Biochemist: This site on a bacterial mRNA interferase mixes basic side chains, exposed loop backbone and small hydrophobic patches. How can one antibody Fv satisfy all three?

The target is: MKLQRGWFYLADLNPRQGTEPGKTRPVLVVQTDLLNQVGHPSSLIIPVTTNIVDEAKPLRVRIKAGSEGFSVDSDLMIDQMRAIDNRRLHKHNSDELLKRIARVESGLLREVEDCLKKVLDLK

The starting Fv is: VH: QVQLQESGPGLVKPSQTLSLTCSFSGFSLSTNEEVLGWIRQPSGKGLEWLAHITSNDSKTYNPSLKSRLTISKDTSKNQVSLKITSVTAADTAVYFCAHINPFDGGAAYWGQGTLVTVSS VL: DIQMTQSTSSLSASVGDRVTITCRASQSIGSNLNWYQQKPGKAVKLLIYYADLLQSGVPSRFSGSGSGTDYTLTISSLQQEDFATYFCQQGFSAYLTFGQGTKLEIK

Folding the sequences together gives this model.
Amino acid sequence: MKLQRGWFYLADLNPRQGTEPGKTRPVLVVQTDLLNQVGHPSSLIIPVTTNIVDEAKPLRVRIKAGSEGFSVDSDLMIDQMRAIDNRRLHKHNSDELLKRIARVESGLLREVEDCLKKVLDLK
Amino acid sequence: QVQLQESGPGLVKPSQTLSLTCSFSGFSLSTNEEVLGWIRQPSGKGLEWLAHITSNDSKTYNPSLKSRLTISKDTSKNQVSLKITSVTAADTAVYFCAHINPFDGGAAYWGQGTLVTVSS
Amino acid sequence: DIQMTQSTSSLSASVGDRVTITCRASQSIGSNLNWYQQKPGKAVKLLIYYADLLQSGVPSRFSGSGSGTDYTLTISSLQQEDFATYFCQQGFSAYLTFGQGTKLEIK
């Protein structure tokens, strides 16, 4: 299964450096499907954290507990958007296909896109 | 290494408040992405999640019991506490403390549990 | 609330058997399903998370599968130490819920 924009995947972000999140955690793929469909070997992602910070837009977008398949309140770390090698993405044990967690709700994806424009200074 | 141990009163009379404490080691609830929760099991029955608390002091309660539950933490003592008010015989159970992965909701580490009996 | 149903409460099997335990969710849970083993006098042990990922230290004879609403735990060749009660649990909702358990007994 090829990567799709707007889905959460499980990624190994170790080792941690500085302010970067480490550990194995969910990431939201924001890379265009034009690249994903041709098997581009890296992905642009936004990591999820449970170290939430209130009123931190556009740096953080809140995921409420019980939405998007996450049992506790979490933030998408917009200012931690990065490229990762696709080898960091976890696969199913049985078939080597990428482990896809959940599809992001369209309203939340629009919030993420709006915050990305601000953080990247796009018009 | 993660370790969890529950302590409780053993016996509680109906209508009283049940207080439980979980002492833990191998992680901290002050700075990390950690979640600690309470799960109970009545004799011969299944597991029921009660509540959990995060490093950021976010608290989530089982909605069927929410009015009777209070979860809190004392990060300086590495303890999490649960109170259940107005107990009845239905609250007789083994009570477990568990370390919960915040992303998948899985409990990778459990205490041995403490039996609480509600009896007049 | 998301209800988790394990239709079989008790299952008898012999050492060496292939055993399958099932779990159904009342709605789709996006593969966010965990499996546990419980034995009297021992700590509850996580076996499988995200439906099919094996927890560290769990023998490879254990495997999970499923998506949406229907999930299975499989033990490929039953060992004496595998006689226990098995629970499924969804982590999709803010409110975690367990199946009622399946007790695996010696035939």

Structural biologist: The structures, and every verdict on binding, are computed rather than measured. HC and LC mark the antibody's heavy and light chains, each numbered sequentially; residues without either label are the target's.

Biochemist: Take the starting design as the baseline. What does HC P102Y do in CDR-H3?

Structural biologist: Predicted affinity is much lower. HC Pro102 rests against Thr50. Tyrosine also reaches Pro26, Val72 and the Val48 backbone, but neighbouring HC Phe103 loses Arg25, Val48 and Thr50. The bulkier residue seems to gain contacts at its neighbour's expense.

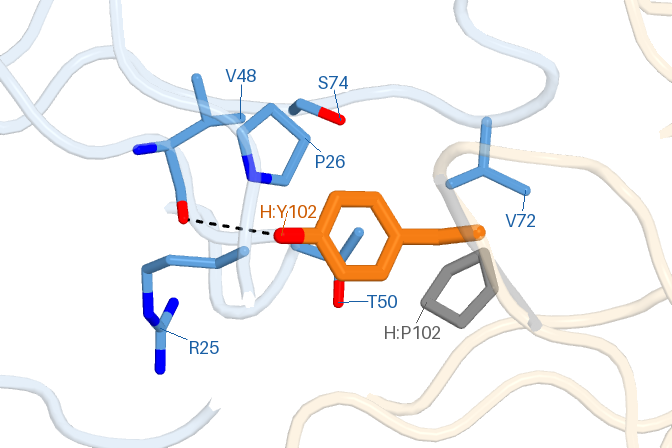
HC P102Y is shown with the old side chain gray, the new one orange and target residues, including Pro26, Val48, Thr50 and Val72, blue. Each close-up shows one of several predicted models, with close polar atoms joined by dashes; only those that persist from model to model count as bonds in the text.

Biochemist: And HC N56R + HC P102M?

Structural biologist: This variant is a far poorer predicted binder. In the baseline, HC Asn56 of CDR-H2 touches Asn51 and hydrogen-bonds to the Ile52 backbone. The variant cannot be placed reliably on the target, so its contacts offer no explanation.

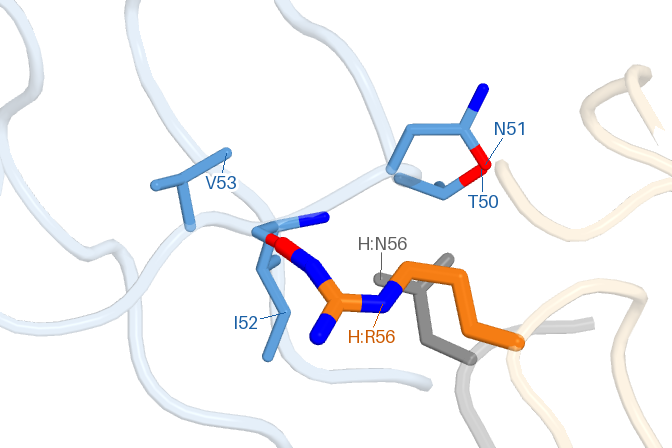
HC N56R is shown with target Thr50, Asn51, Ile52 and Val53.

Biochemist: What about HC P102L alone?

Structural biologist: It is predicted to impair binding severely, again without a trustworthy bound structure. Since every replacement here is larger and more flexible, I infer that proline's compact ring helps shape the loop beside Thr50.

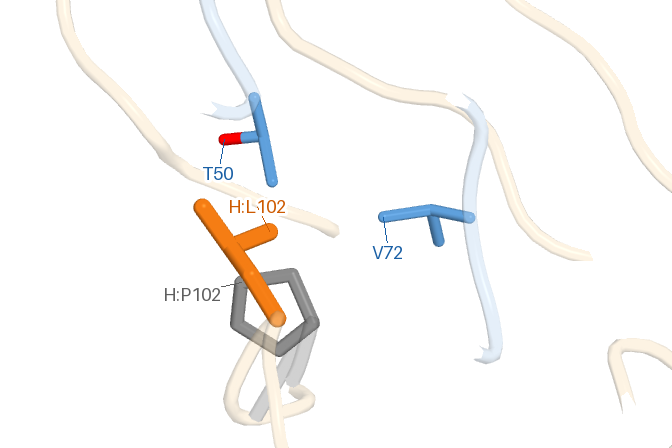
HC P102L is shown with target Thr50 and Val72.

Biochemist: How does HC N56Q + HC S58R fare in CDR-H2?

Structural biologist: Predicted affinity is higher, and both replacements enter the baseline. Glutamine preserves the contacts with Asn51 and Ile52. Where serine only grazes Asp73, arginine lies along Ile52 and hydrogen-bonds to the backbones of Thr50 and Asp73. Its long reach and multiple donors suit exposed carbonyls, although neither replacement is assessed alone.

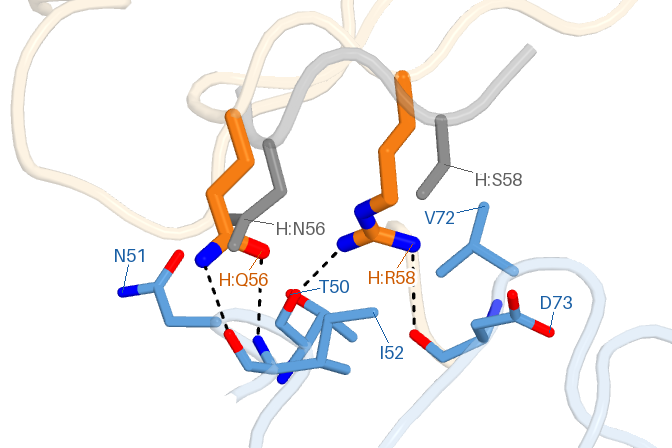
HC N56Q + HC S58R is shown with target Thr50, Asn51, Ile52 and Asp73.

Biochemist: What comes of HC Q56H + LC N32Y?

Structural biologist: The pair is predicted to be very damaging. Histidine bonds to Asn51 instead of the Ile52 backbone. In CDR-L1, tyrosine keeps asparagine's bond to the Gly69 backbone and adds contacts with Phe70. Meanwhile, HC Arg58 loses its backbone bonds and HC Glu33 loses its bond to Thr50. Those losses may outweigh the gains, but either replacement could be responsible.

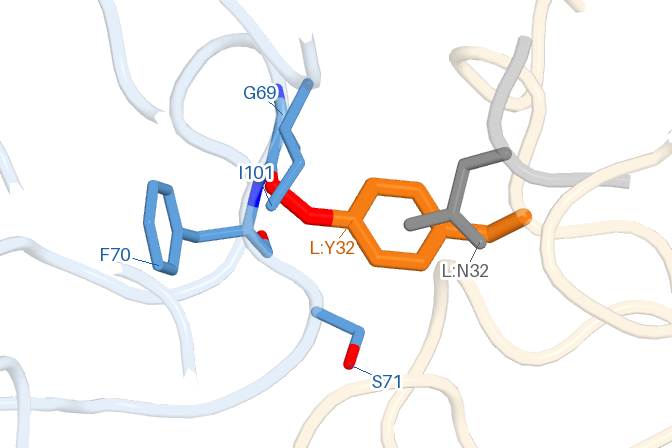
LC N32Y is shown with target Gly69, Phe70 and Ser71.

Biochemist: Back in CDR-H3, what about HC F103M?

Structural biologist: It gives a much poorer predicted binder. Methionine still meets Pro26, Val48, Thr49 and Thr50, but misses Arg25 and Phe70, and the HC Arg58 backbone bonds disappear. A broad, rigid ring probably fills this patch better than a flexible chain.

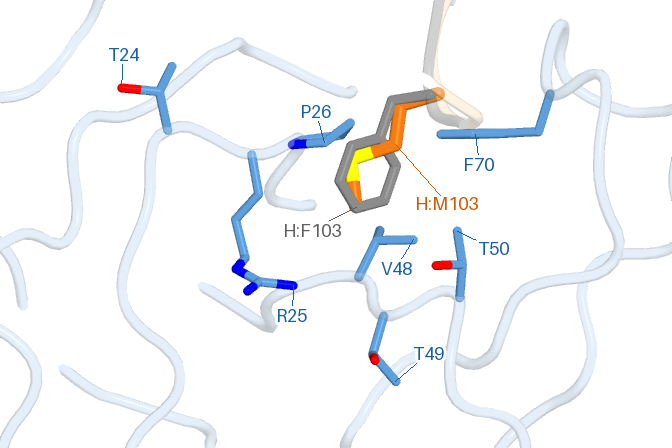
HC F103M is shown with target Arg25, Pro26, Val48, Thr50 and Phe70.

Biochemist: And LC F92V + LC A94T in CDR-L3?

Structural biologist: They are predicted to be tolerated, with no clear gain, so the baseline stands. Phenylalanine's packing against Gly69 gives way to glancing contacts, and threonine loses alanine's contact with Ala65. Some heavy-chain hydrogen bonds go, while the LC Gly91 backbone gains one to Ser71. This edge appears adaptable.

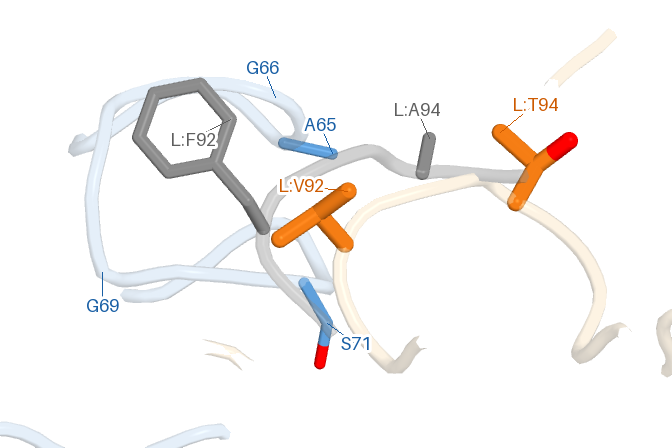
LC F92V + LC A94T is shown with target Ala65, Gly66, Gly69 and Ser71.

Biochemist: What happens with HC R58K + LC D52R?

Structural biologist: Predicted affinity is far lower. Lysine trades arginine's backbone bonds and Ile52 packing for a salt bridge with Asp73. In CDR-L2, LC Asp52 bonds to His92 and pairs with Lys99, whereas arginine puts a positive charge beside that lysine. Repulsion plausibly contributes, though the two effects cannot be separated.

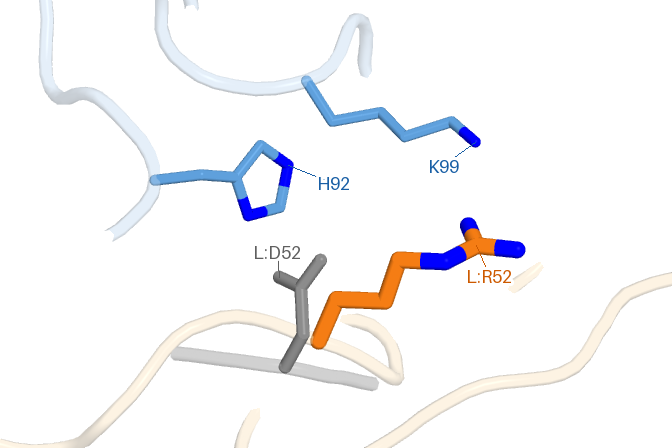
LC D52R is shown with target His92 and Lys99.

Biochemist: How about LC S31V in CDR-L1?

Structural biologist: It is predicted to improve binding and joins the baseline. Serine only brushes Lys99, while valine settles against Ile101. Covering that hydrophobic strand residue with a small nonpolar group is the likely benefit.

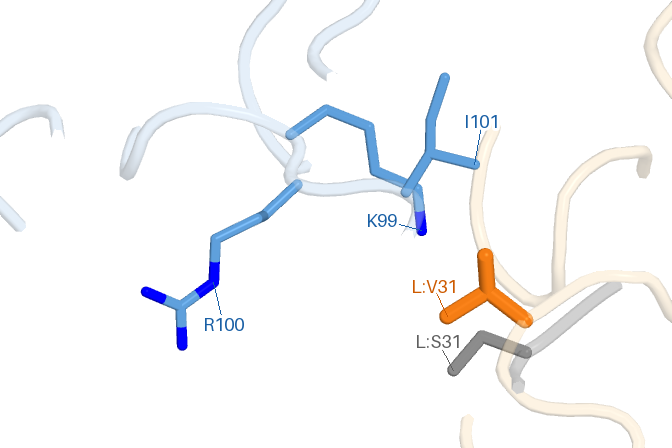
LC S31V is shown with target Lys99, Arg100 and Ile101.

Biochemist: What does LC D52Y do?

Structural biologist: The variant is a poorer predicted binder. Tyrosine leans on His92 and Lys99 but gives up aspartate's hydrogen bond and salt bridge, and the LC Tyr50 backbone loses its bond to Lys99. Together with the arginine variant, this suggests that negative charge matters here.

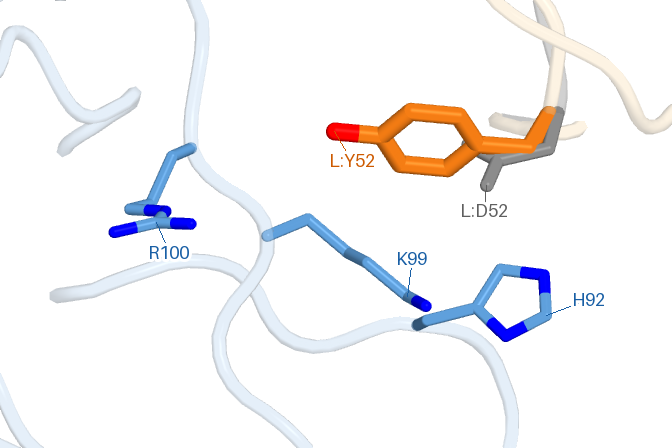
LC D52Y is shown with target His92, Lys99 and Arg100.

Biochemist: And HC G106S + LC F92H?

Structural biologist: Predicted affinity is essentially unchanged, and neither is kept. HC position 106, in CDR-H3, makes no lasting target contact as glycine or serine. Histidine covers Gly69 as phenylalanine does.

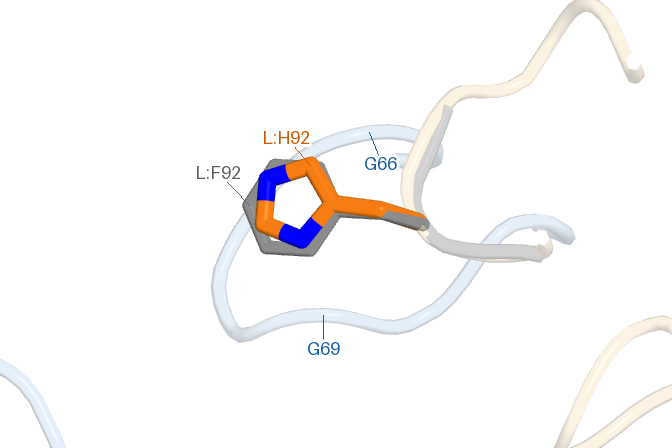
LC F92H is shown with target Gly66 and Gly69.

Biochemist: In CDR-H1, what is the effect of HC E33L?

Structural biologist: It is predicted to be highly damaging. Glutamate forms a salt bridge with Arg25 and hydrogen bonds with Thr49 and the Thr50 backbone. Leucine nestles against Lys23, Thr49 and Thr50 but can make none of those bonds. New contacts from HC Asn32 apparently cannot compensate for the missing carboxylate.

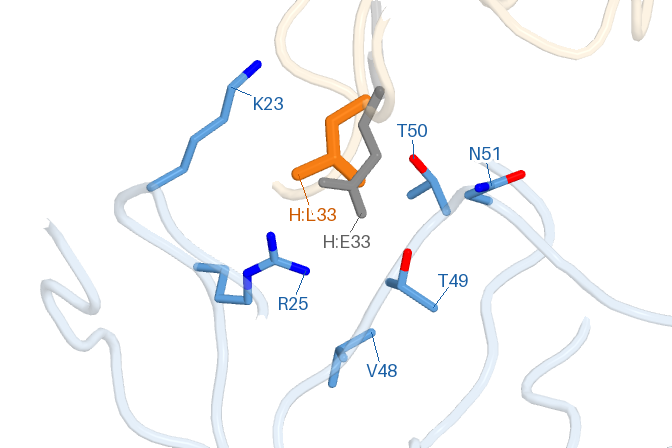
HC E33L is shown with target Lys23, Arg25, Thr49 and Thr50.

Biochemist: What about HC E33T + LC Y50D?

Structural biologist: Together they are predicted to impair binding greatly. Threonine bonds to Thr50 but lacks the Arg25 salt bridge, and the baseline's bridge from HC Glu34 to Lys23 also goes. In CDR-L2, aspartate keeps the backbone bond to Lys99 but loses tyrosine's packing against Leu10, Lys99 and Ile101. Lost charge pairing and lost hydrophobic cover may both count.

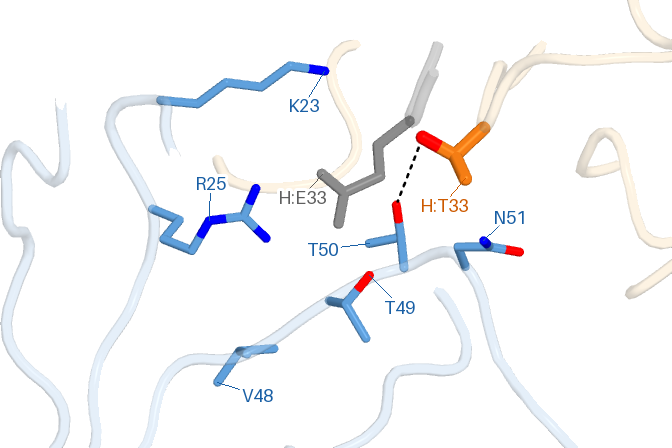
HC E33T is shown with target Arg25, Thr49, Thr50 and Asn51.

Biochemist: And HC E33S + LC F92Y?

Structural biologist: Predicted affinity is lower. Serine likewise bonds to Thr50, and the salt bridges to Arg25 and Lys23 are lost. Tyrosine adds hydrogen bonds with Glu68 and the backbone of Gly69 and Phe70. These might soften the loss, but the antibody also shifts on the target, which clouds the explanation.

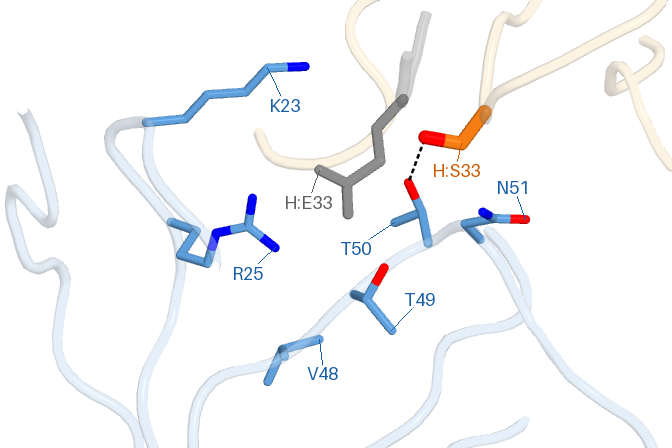
HC E33S is shown with target Lys23, Arg25, Thr50 and Asn51.

Biochemist: How does HC R58W compare with the baseline?

Structural biologist: It is a poorer predicted binder. Tryptophan retains the Ile52 contact without bonding to the Thr50 and Asp73 backbones, suggesting that arginine contributes more than bulk.

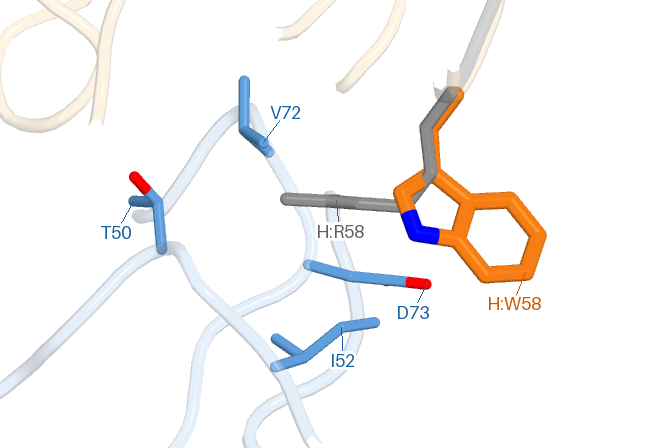
HC R58W is shown with target Thr50, Ile52 and Asp73.

Biochemist: What do LC Y50I + LC A94T give?

Structural biologist: The pair is predicted to be damaging. Isoleucine holds on to Lys99 but loses Leu10 and Ile101, while threonine gains a bond to the Ser71 backbone. Because LC A94T also appears in a tolerated variant, I suspect the missing tyrosine ring, though that replacement is not isolated.

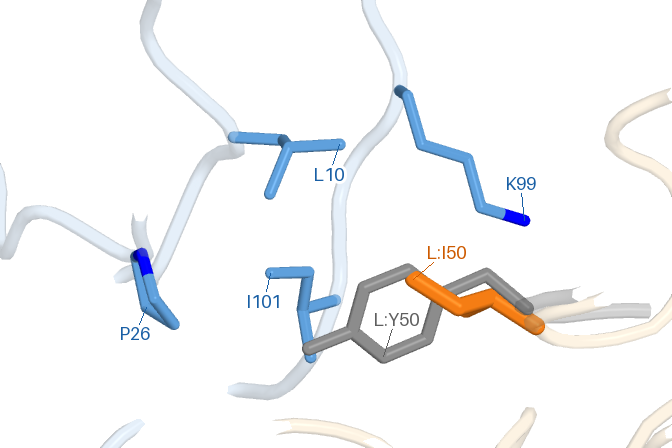
LC Y50I is shown with target Leu10, Lys99 and Ile101.

Biochemist: Which design comes out best overall?

Structural biologist: The one carrying HC N56Q + HC S58R + LC S31V. It is a far better predicted binder than the start, and its interface is modelled with confidence.

Its sequence is: VH: QVQLQESGPGLVKPSQTLSLTCSFSGFSLSTNEEVLGWIRQPSGKGLEWLAHITSQDRKTYNPSLKSRLTISKDTSKNQVSLKITSVTAADTAVYFCAHINPFDGGAAYWGQGTLVTVSS VL: DIQMTQSTSSLSASVGDRVTITCRASQSIGVNLNWYQQKPGKAVKLLIYYADLLQSGVPSRFSGSGSGTDYTLTISSLQQEDFATYFCQQGFSAYLTFGQGTKLEIK

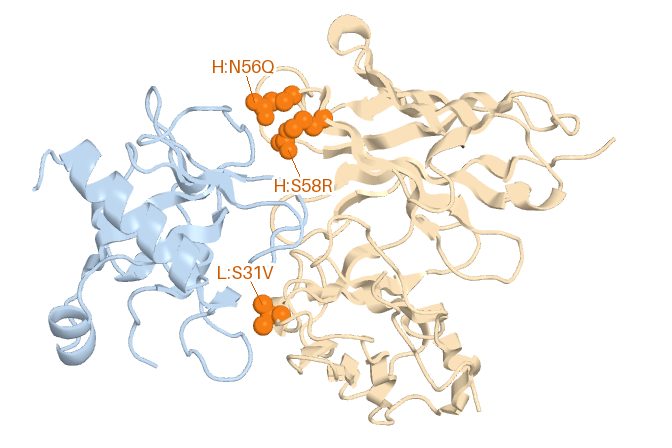
The whole final complex is shown with the target pale blue, the binder pale orange and side chains that differ from the start as orange spheres.

Biochemist: So what does this target want from a binder?

Structural biologist: The predictions favor carboxylates facing its basic residues: HC Glu33 at Arg25, LC Asp52 at Lys99 and, judging from contacts alone, HC Glu34 at Lys23. They favor long hydrogen-bond donors, HC Gln56 and HC Arg58, for the exposed backbone of Thr50, Ile52 and Asp73. For the hydrophobic patches, they favor aromatic HC Phe103 over Pro26 and Val48, aromatic LC Tyr50 over Leu10 and Ile101, and small, nonpolar LC Val31 beside Ile101.

LC positions 92 and 94 and HC position 106 seem more forgiving. The predictions argue against replacing HC Pro102 with something larger, removing the central aromatic rings, placing positive charge near Lys99, or trading salt bridges and backbone hydrogen bonds for packing alone.